# Interface variants of a minibinder against a Capnocytophaga lysozyme inhibitor domain

A loop phenylalanine, met by both a helix and a strand of the binder, marks this site on the C-type lysozyme inhibitor domain-containing protein from Capnocytophaga. All structures and effects on binding described here come from computation, not experiment.

Target: MKKSILWTVFVVLFFSYGYTNAQEQRECIPSNGEMWSSLLQRCVKFEEGVRLDPIDSEQREVFFSLAAFFNADKSKMEVFAEGAPLIMDKKEGNTYQNGKYSYNADKQEFFVDGKLTFRGVKK

Starting 64-residue minibinder: QPPRRYAVYIIYRRRGRRRRTIYIEVEEPNLALVRASAKARLKDEAERNGPIEEYWLAYVGVIQ

Folding the sequences together gives this model.
Amino acid sequence: MKKSILWTVFVVLFFSYGYTNAQEQRECIPSNGEMWSSLLQRCVKFEEGVRLDPIDSEQREVFFSLAAFFNADKSKMEVFAEGAPLIMDKKEGNTYQNGKYSYNADKQEFFVDGKLTFRGVKK
Amino acid sequence: QPPRRYAVYIIYRRRGRRRRTIYIEVEEPNLALVRASAKARLKDEAERNGPIEEYWLAYVGVIQ
């Protein structure tokens, strides 16, 4: 009787502690290059993503790039761009879309209103 | 245009080294000046710590 009560309390505390530690969101550290990914529900580093450069980047002295991240089953992607992060849904032909934005993952080509605007580069 | 606050990530690498990130916040009226500020920071890094082989810039959004 007393042992089973003590065992039950111990198991409950163990589960609570484990779940809290394993799923507790921490603050991202911008000075370490971290930003929050709503899609992945964790801090990511910009350099871990797929880099997309403006198509006219070779004509620019300095330019901003996009970073794209994918969930585990590749059903969605998240693009870190100039406004707010954009989450896009996978469509046919290994493409992703959200409104006027689309991405061809095979070619690493990013479109705004059907216009090619960014493309992937070698890392 | 009134200035806005931007969070800027400067990803760079020196020859034979890992990629590193510099995070800055700049208050500027437009993206052209934000790019100029990021370029200036990158130039300062290269002058102080040696040539940079590759870099790219990104930002998350406006912080205001």
């Amino acid at each position: 009787m007393k042992k089973s009560i003590l065992w039950t309390v111990f198991v409950v505390l163990f589960f609570s502690y484990g779940y809290t530690n394993a799923q507790e969101q921490r603050e991202c550290i911008p000075s370490n290059g971290e930003m929050w990914s709503s899609l992945l529900q964790r801090c990511v580093k910009f350099e871990e993503g797929v880099r997309l450069d403006p198509i006219d980047s070779e004509q620019r002295e300095v330019f901003f790039s996009l970073a794209a991240f994918f969930n585990a089953d590749k059903s969605k992607m998240e693009v870190f761009a100039e406004g707010a992060p954009l989450i896009m849904d996978k469509k046919e032909g290994n493409t992703y879309q959200n409104g006027k934005y689309s991405y061809n993952a095979d070619k690493q080509e990013f479109f705004v209103d059907g216009k090619l605007t960014f493309r992937g580069v070698k890392k | 245009q009134p200035p806005r606050r931007y969070a800027v990530y400067i990803i760079y690498r020196r020859r034979g080294r890992r990629r590193r990130t510099i995070y800055i916040e700049v208050e500027e009226p437009n993206l052209a000046l934000v790019r100029a500020s990021a370029k200036a920071r990158l130039k300062d890094e290269a002058e102080r710590n040696g040539p940079i082989e590759e870099y790219w810039l990104a930002y998350v959004g406006v912080i205001q």

Each round mutates the best design so far and is compared with it. Mutations carry forward only where stated.

## Strand 3 and the helix around target F64 and F46

In round 1, Y59D in strand 3 ranks lower. Binder Y59 rests against target F64 and E82, and the variant cannot be placed reliably. Aspartate removes the ring and would bring a negative charge near E82, both plausible costs.

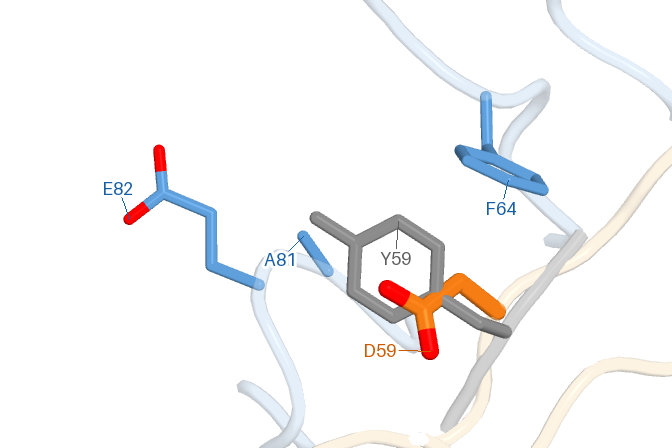
Y59D beside target F64, A81 and E82, with the old side chain gray, the new one orange and target residues blue. Dashes in these pictures mark polar contacts in a single prediction; only those that persist from model to model count as bonds in the text.

Round 2 combines Y23R in strand 2 with W56D and A58Y in strand 3, and scores below the start. Originally, Y23 meets target P30, W56 meets target F46 and R51, and A58 also touches F46. Trading two rings for charges may weaken this packing, but the new arrangement is uncertain and no mutation is isolated.

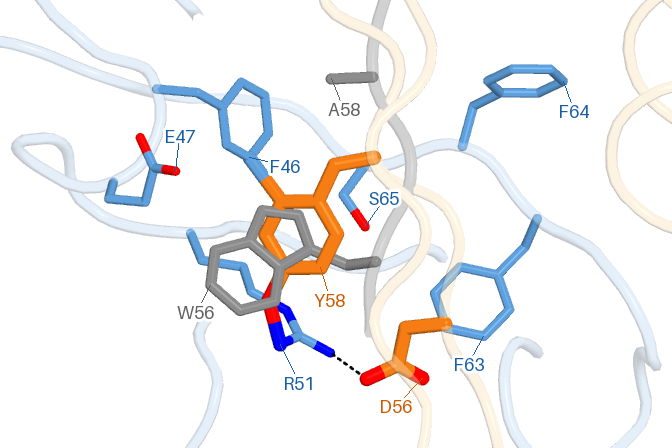
A58Y and W56D with target F46, E47, R51 and F64.

V34W, in helix 1, is expected to hurt in round 3. The valine sits against target F64. Tryptophan may be too bulky there, although the model offers no dependable geometry to confirm this.

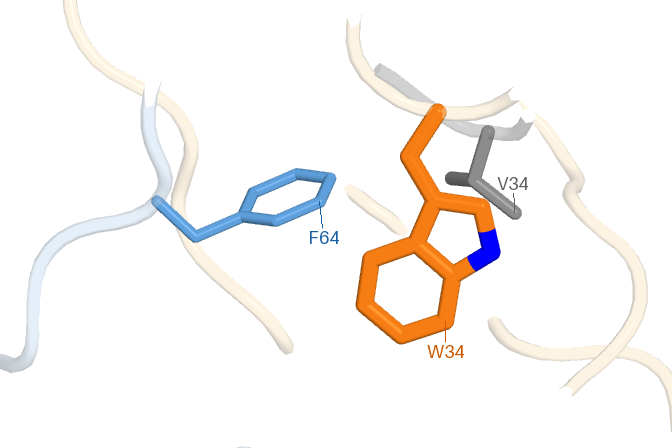
V34W, overlaid on the earlier design's pose, beside target F64.

Round 4, Y59N, ranks worse. Its contacts are unresolved, but asparagine is neutral, so charge cannot explain both results at this position. Losing the ring against target F64 and E82 is the likelier shared cause.

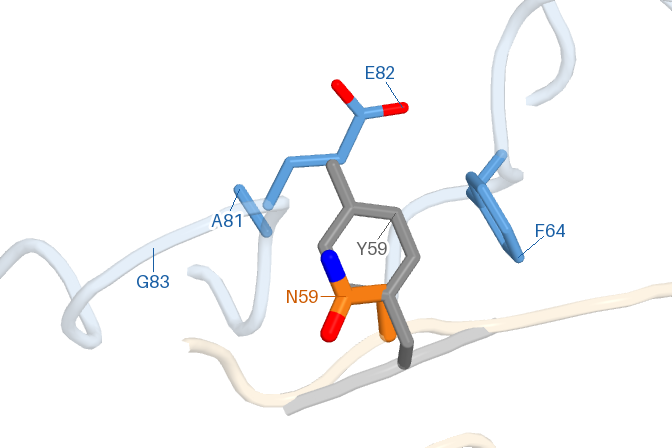
Y59N near target F64, A81, E82 and G83.

Together, V34L, L57N and A58G rank lower in round 5. Binder V34 and L57 both touch target F64, L57 also meets target V62 and pairs its backbone with S65, and A58 contacts target F46. The variant has no trustworthy placement. Polar asparagine and flexible glycine could undermine strand 3, though the larger leucine may also contribute.

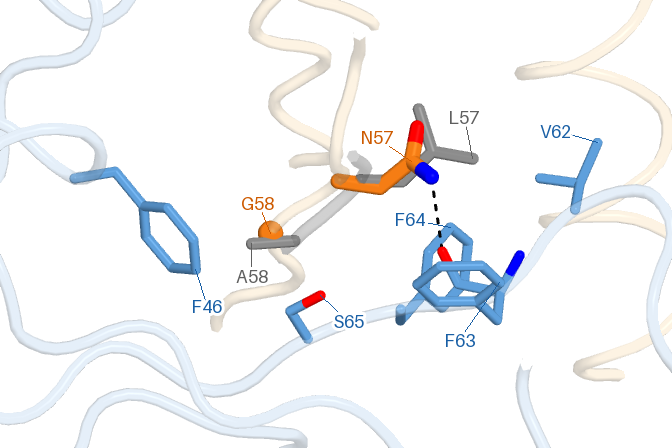
L57N and A58G with target F46, V62, F64 and S65.

In round 6, the helix mutation R35V scores below the start. The arginine lies near the similarly charged target R60, but also leans on target V62 and F64. Valine's position is uncertain, and its shorter reach may cost more than any relief from repulsion gains.

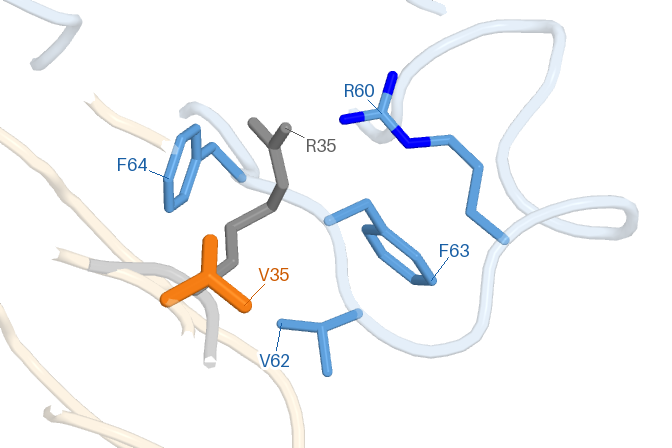
R35V beside target R60, V62, F63 and F64.

Round 7 brings Y9N in strand 1, R19K in a loop and R35Q, and ranks worse. Binder Y9 covers target G33 and hydrogen-bonds to the backbone of target E34, while R19 only grazes target E47. Reduced packing at binder position 9 or 35 is plausible, but no reliable complex emerges to show it.

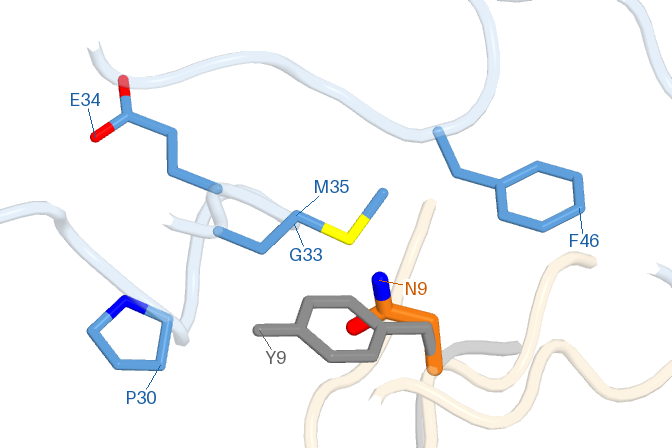
Y9N with target P30, G33, E34, M35 and F46.

Round 8 brings R19Y in the loop with Y55V and L57I in strand 3, and ranks higher. Where L57 met target V62, F64 and S65, I57 lies against target F46 and R51. V55 loses the tyrosine's hydrogen bond to the target E61 backbone and merely brushes R51, while Y19 skims target E47 and R51. Binder K39 also stops packing against E61.

Strand 3 thus appears to sit differently. Valine and isoleucine, both β-branched, favor strand conformations, which may help, but the contacts alone do not explain the gain. All three mutations carry forward.

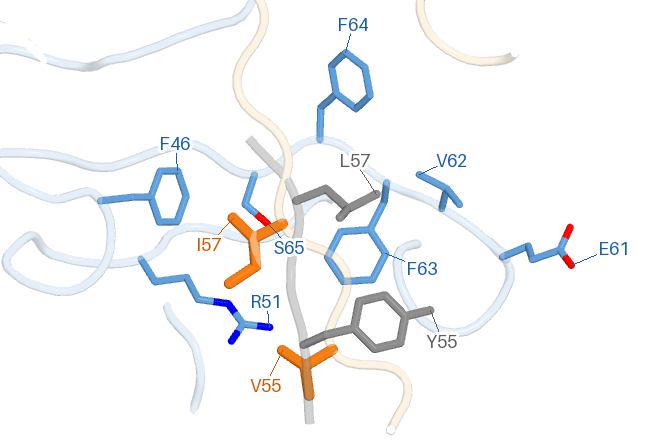
L57I and Y55V with target F46, R51, E61, V62, F64 and S65.

## The flanks at target P30 and E82

In round 9, Y23R, W56F and Y59L score far below the best design so far. In that design, Y23 contacts target P30, W56 lightly touches target F63 and S65, and Y59 nestles against target M35, F80 and A81. The variant's fit is undetermined. Losing the rings at 23 and 59 would be consistent with earlier rounds, though the effects cannot be separated.

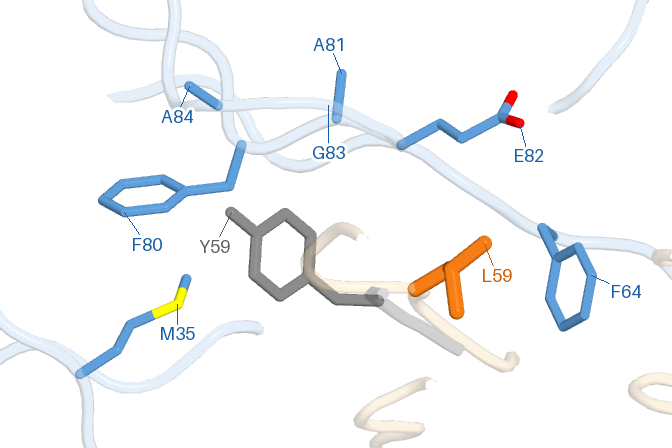
Y59L among target M35, F64, F80, A81 and E82.

Y23F leaves the rank essentially unchanged in round 10 and is not kept. Either ring lies against target P30, suggesting that the hydroxyl adds little to this aromatic–proline contact. Elsewhere, binder R35 comes close to target R60.

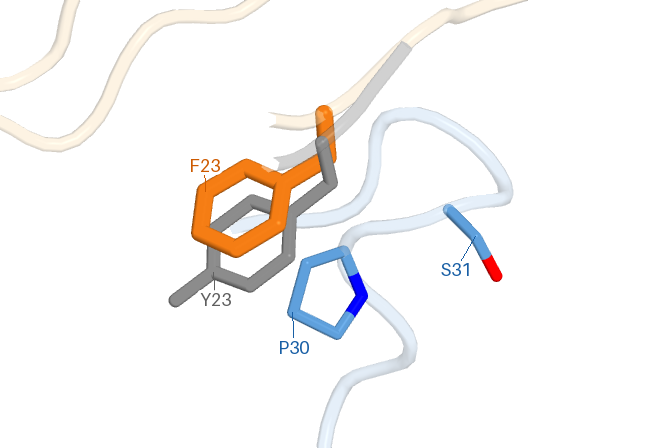
Y23F beside target P30 and S31.

Round 11 joins I11M in strand 1, L31Y in the helix and G61Y in strand 3, a set expected to hurt. I11 packs against target F46, whereas M11 only skims F46 and E47. Y31 keeps the leucine's contact with target E82, and Y61 reaches target M35 where glycine just grazed G83. Looser packing at F46 may outweigh that addition.

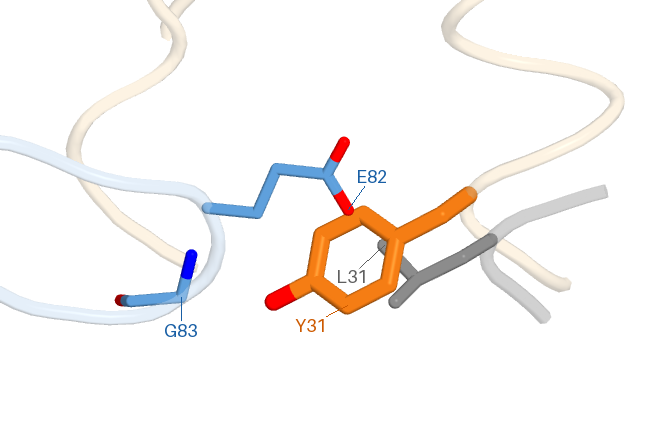
L31Y near target E82 and G83.

With T21L and Y23W in strand 2, plus L31Q, round 12 ranks far lower. The original residues meet target G33, P30 and E82, respectively, and their replacements cannot be located with confidence. Two larger side chains might crowd the target loop around P30, but glutamine could also be responsible.

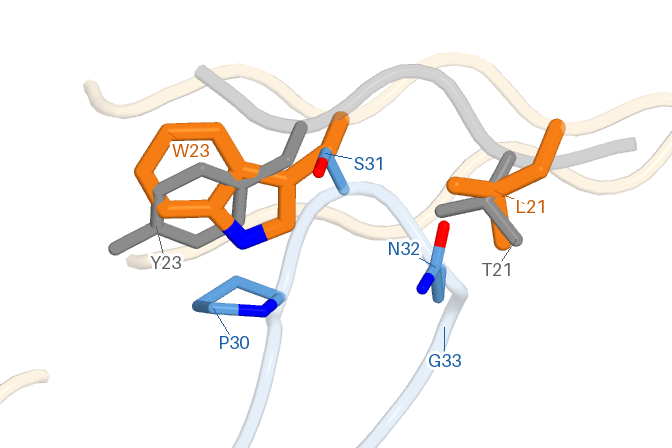
T21L and Y23W along target P30, S31, N32 and G33.

## The surface around target F46, R51 and F80

Y19F, L31R and A58V score above the best design so far in round 13. F19 settles against target E47, which tyrosine scarcely reached. R31 retains the leucine's packing with target E82, adds a salt bridge to it and touches target F64. V58 contacts target F46 and F80, whereas A58 in the preceding design lay against F64.

Binder Y59 also gains a backbone hydrogen bond with E82, although R35 approaches target R60. Charge pairing and fuller hydrophobic packing are both plausible benefits. All three mutations are retained.

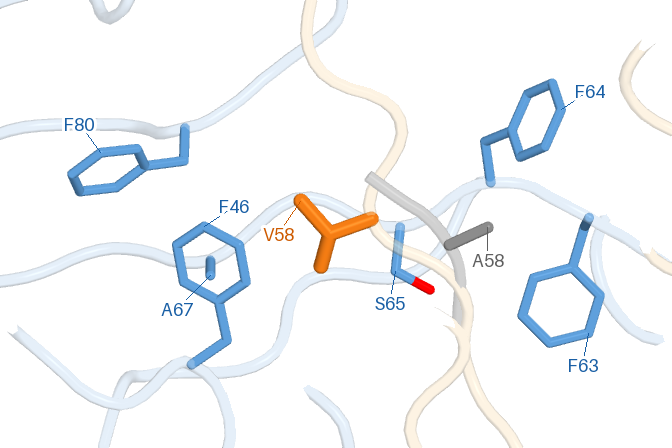
A58V with target F46, F64, S65, A67 and F80.

In round 14, W56Y is expected to help, and it carries forward. Tryptophan contacts target E47, R51 and S65, while tyrosine keeps R51 and S65. A smaller ring with a hydroxyl may suit these polar neighbors, though no new contact accounts for the gain.

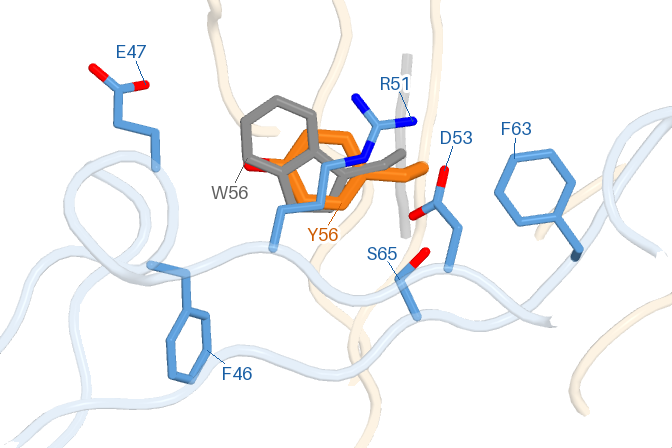
W56Y beside target F46, E47, R51 and S65.

Round 15 combines F19Y, the helix mutation K39R and Y56W, and ranks worse. Y19 still meets target E47. R39 preserves the lysine's salt bridge to target E61 and contact with V62, and adds packing against E61. W56 extends beyond target R51 and S65 to F46, E47 and A67. The broader contacts do not explain the decline, but it agrees with the preference for tyrosine in round 14.

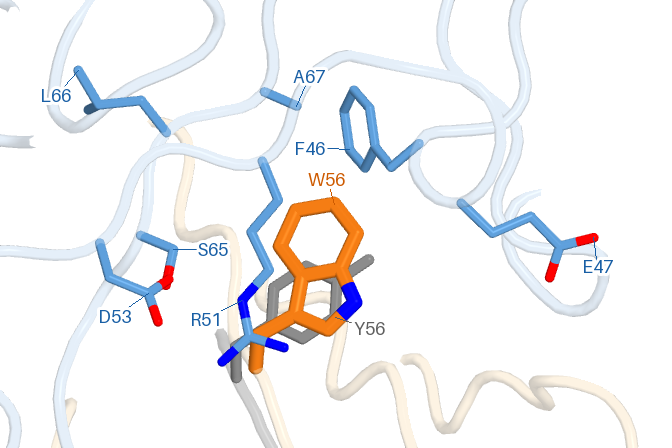
Y56W with target F46, E47, R51, S65 and A67.

V58A ranks far lower in round 16. Alanine still touches target F46 but no longer reaches F80. The backbone hydrogen bonds from binder Y59 and G61 to target E82 and G83 disappear, and Y56 shifts from target S65 to F63. New contacts, from T21 to the target G33 backbone and from I57 to target V62, do not compensate. This single mutation suggests that valine both fills a hydrophobic space and holds strand 3 in position.

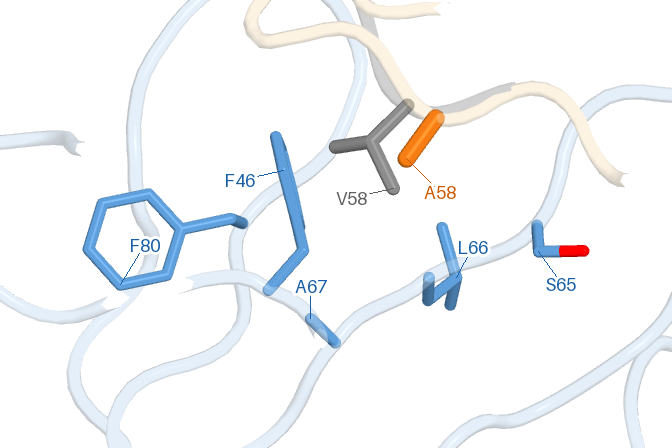
V58A beside target F46, S65, L66, A67 and F80.

## The whole interface

The best design overall comes from round 14 and carries R19F, L31R, Y55V, W56Y, L57I and A58V. It ranks far higher than the start, and its interface is predicted with confidence.

Final design: QPPRRYAVYIIYRRRGRRFRTIYIEVEEPNRALVRASAKARLKDEAERNGPIEEVYIVYVGVIQ

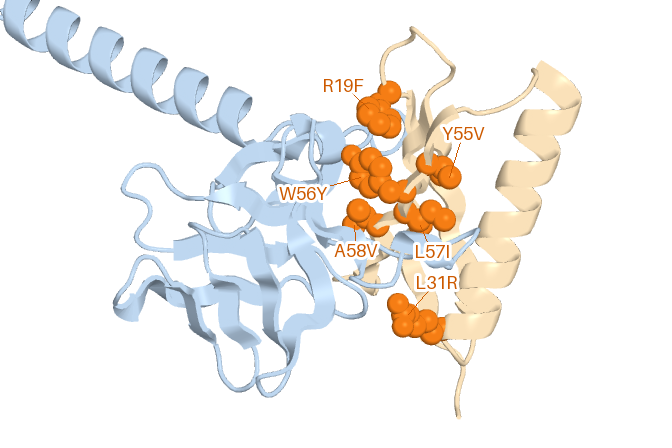
The final complex, with the target pale blue, the binder pale orange and side chains that differ from the start as orange spheres.

The predictions favor a binder whose strand 3 makes backbone hydrogen bonds to target S65, E82 and G83 while covering the nearby phenylalanines. Single mutations support valine at 58 against target F46 and F80, tyrosine at 59 against F64 and E82, and tyrosine over tryptophan at 56 beside R51. In the helix, they support compact V34 and long R35 against target F64. At 23, tyrosine and phenylalanine serve about equally against target P30.

Binder F19, V55, I57 and R31, the last pairing with target E82, are favored only as parts of combinations. The model also places Y9 and I11 against target F46, and forms salt bridges from K39 to target E61 and from E54 to target R51, none tested alone. For predicted binding, the clearest things to avoid are alanine at 58, short polar residues at 59, tryptophan at 34 and valine at 35.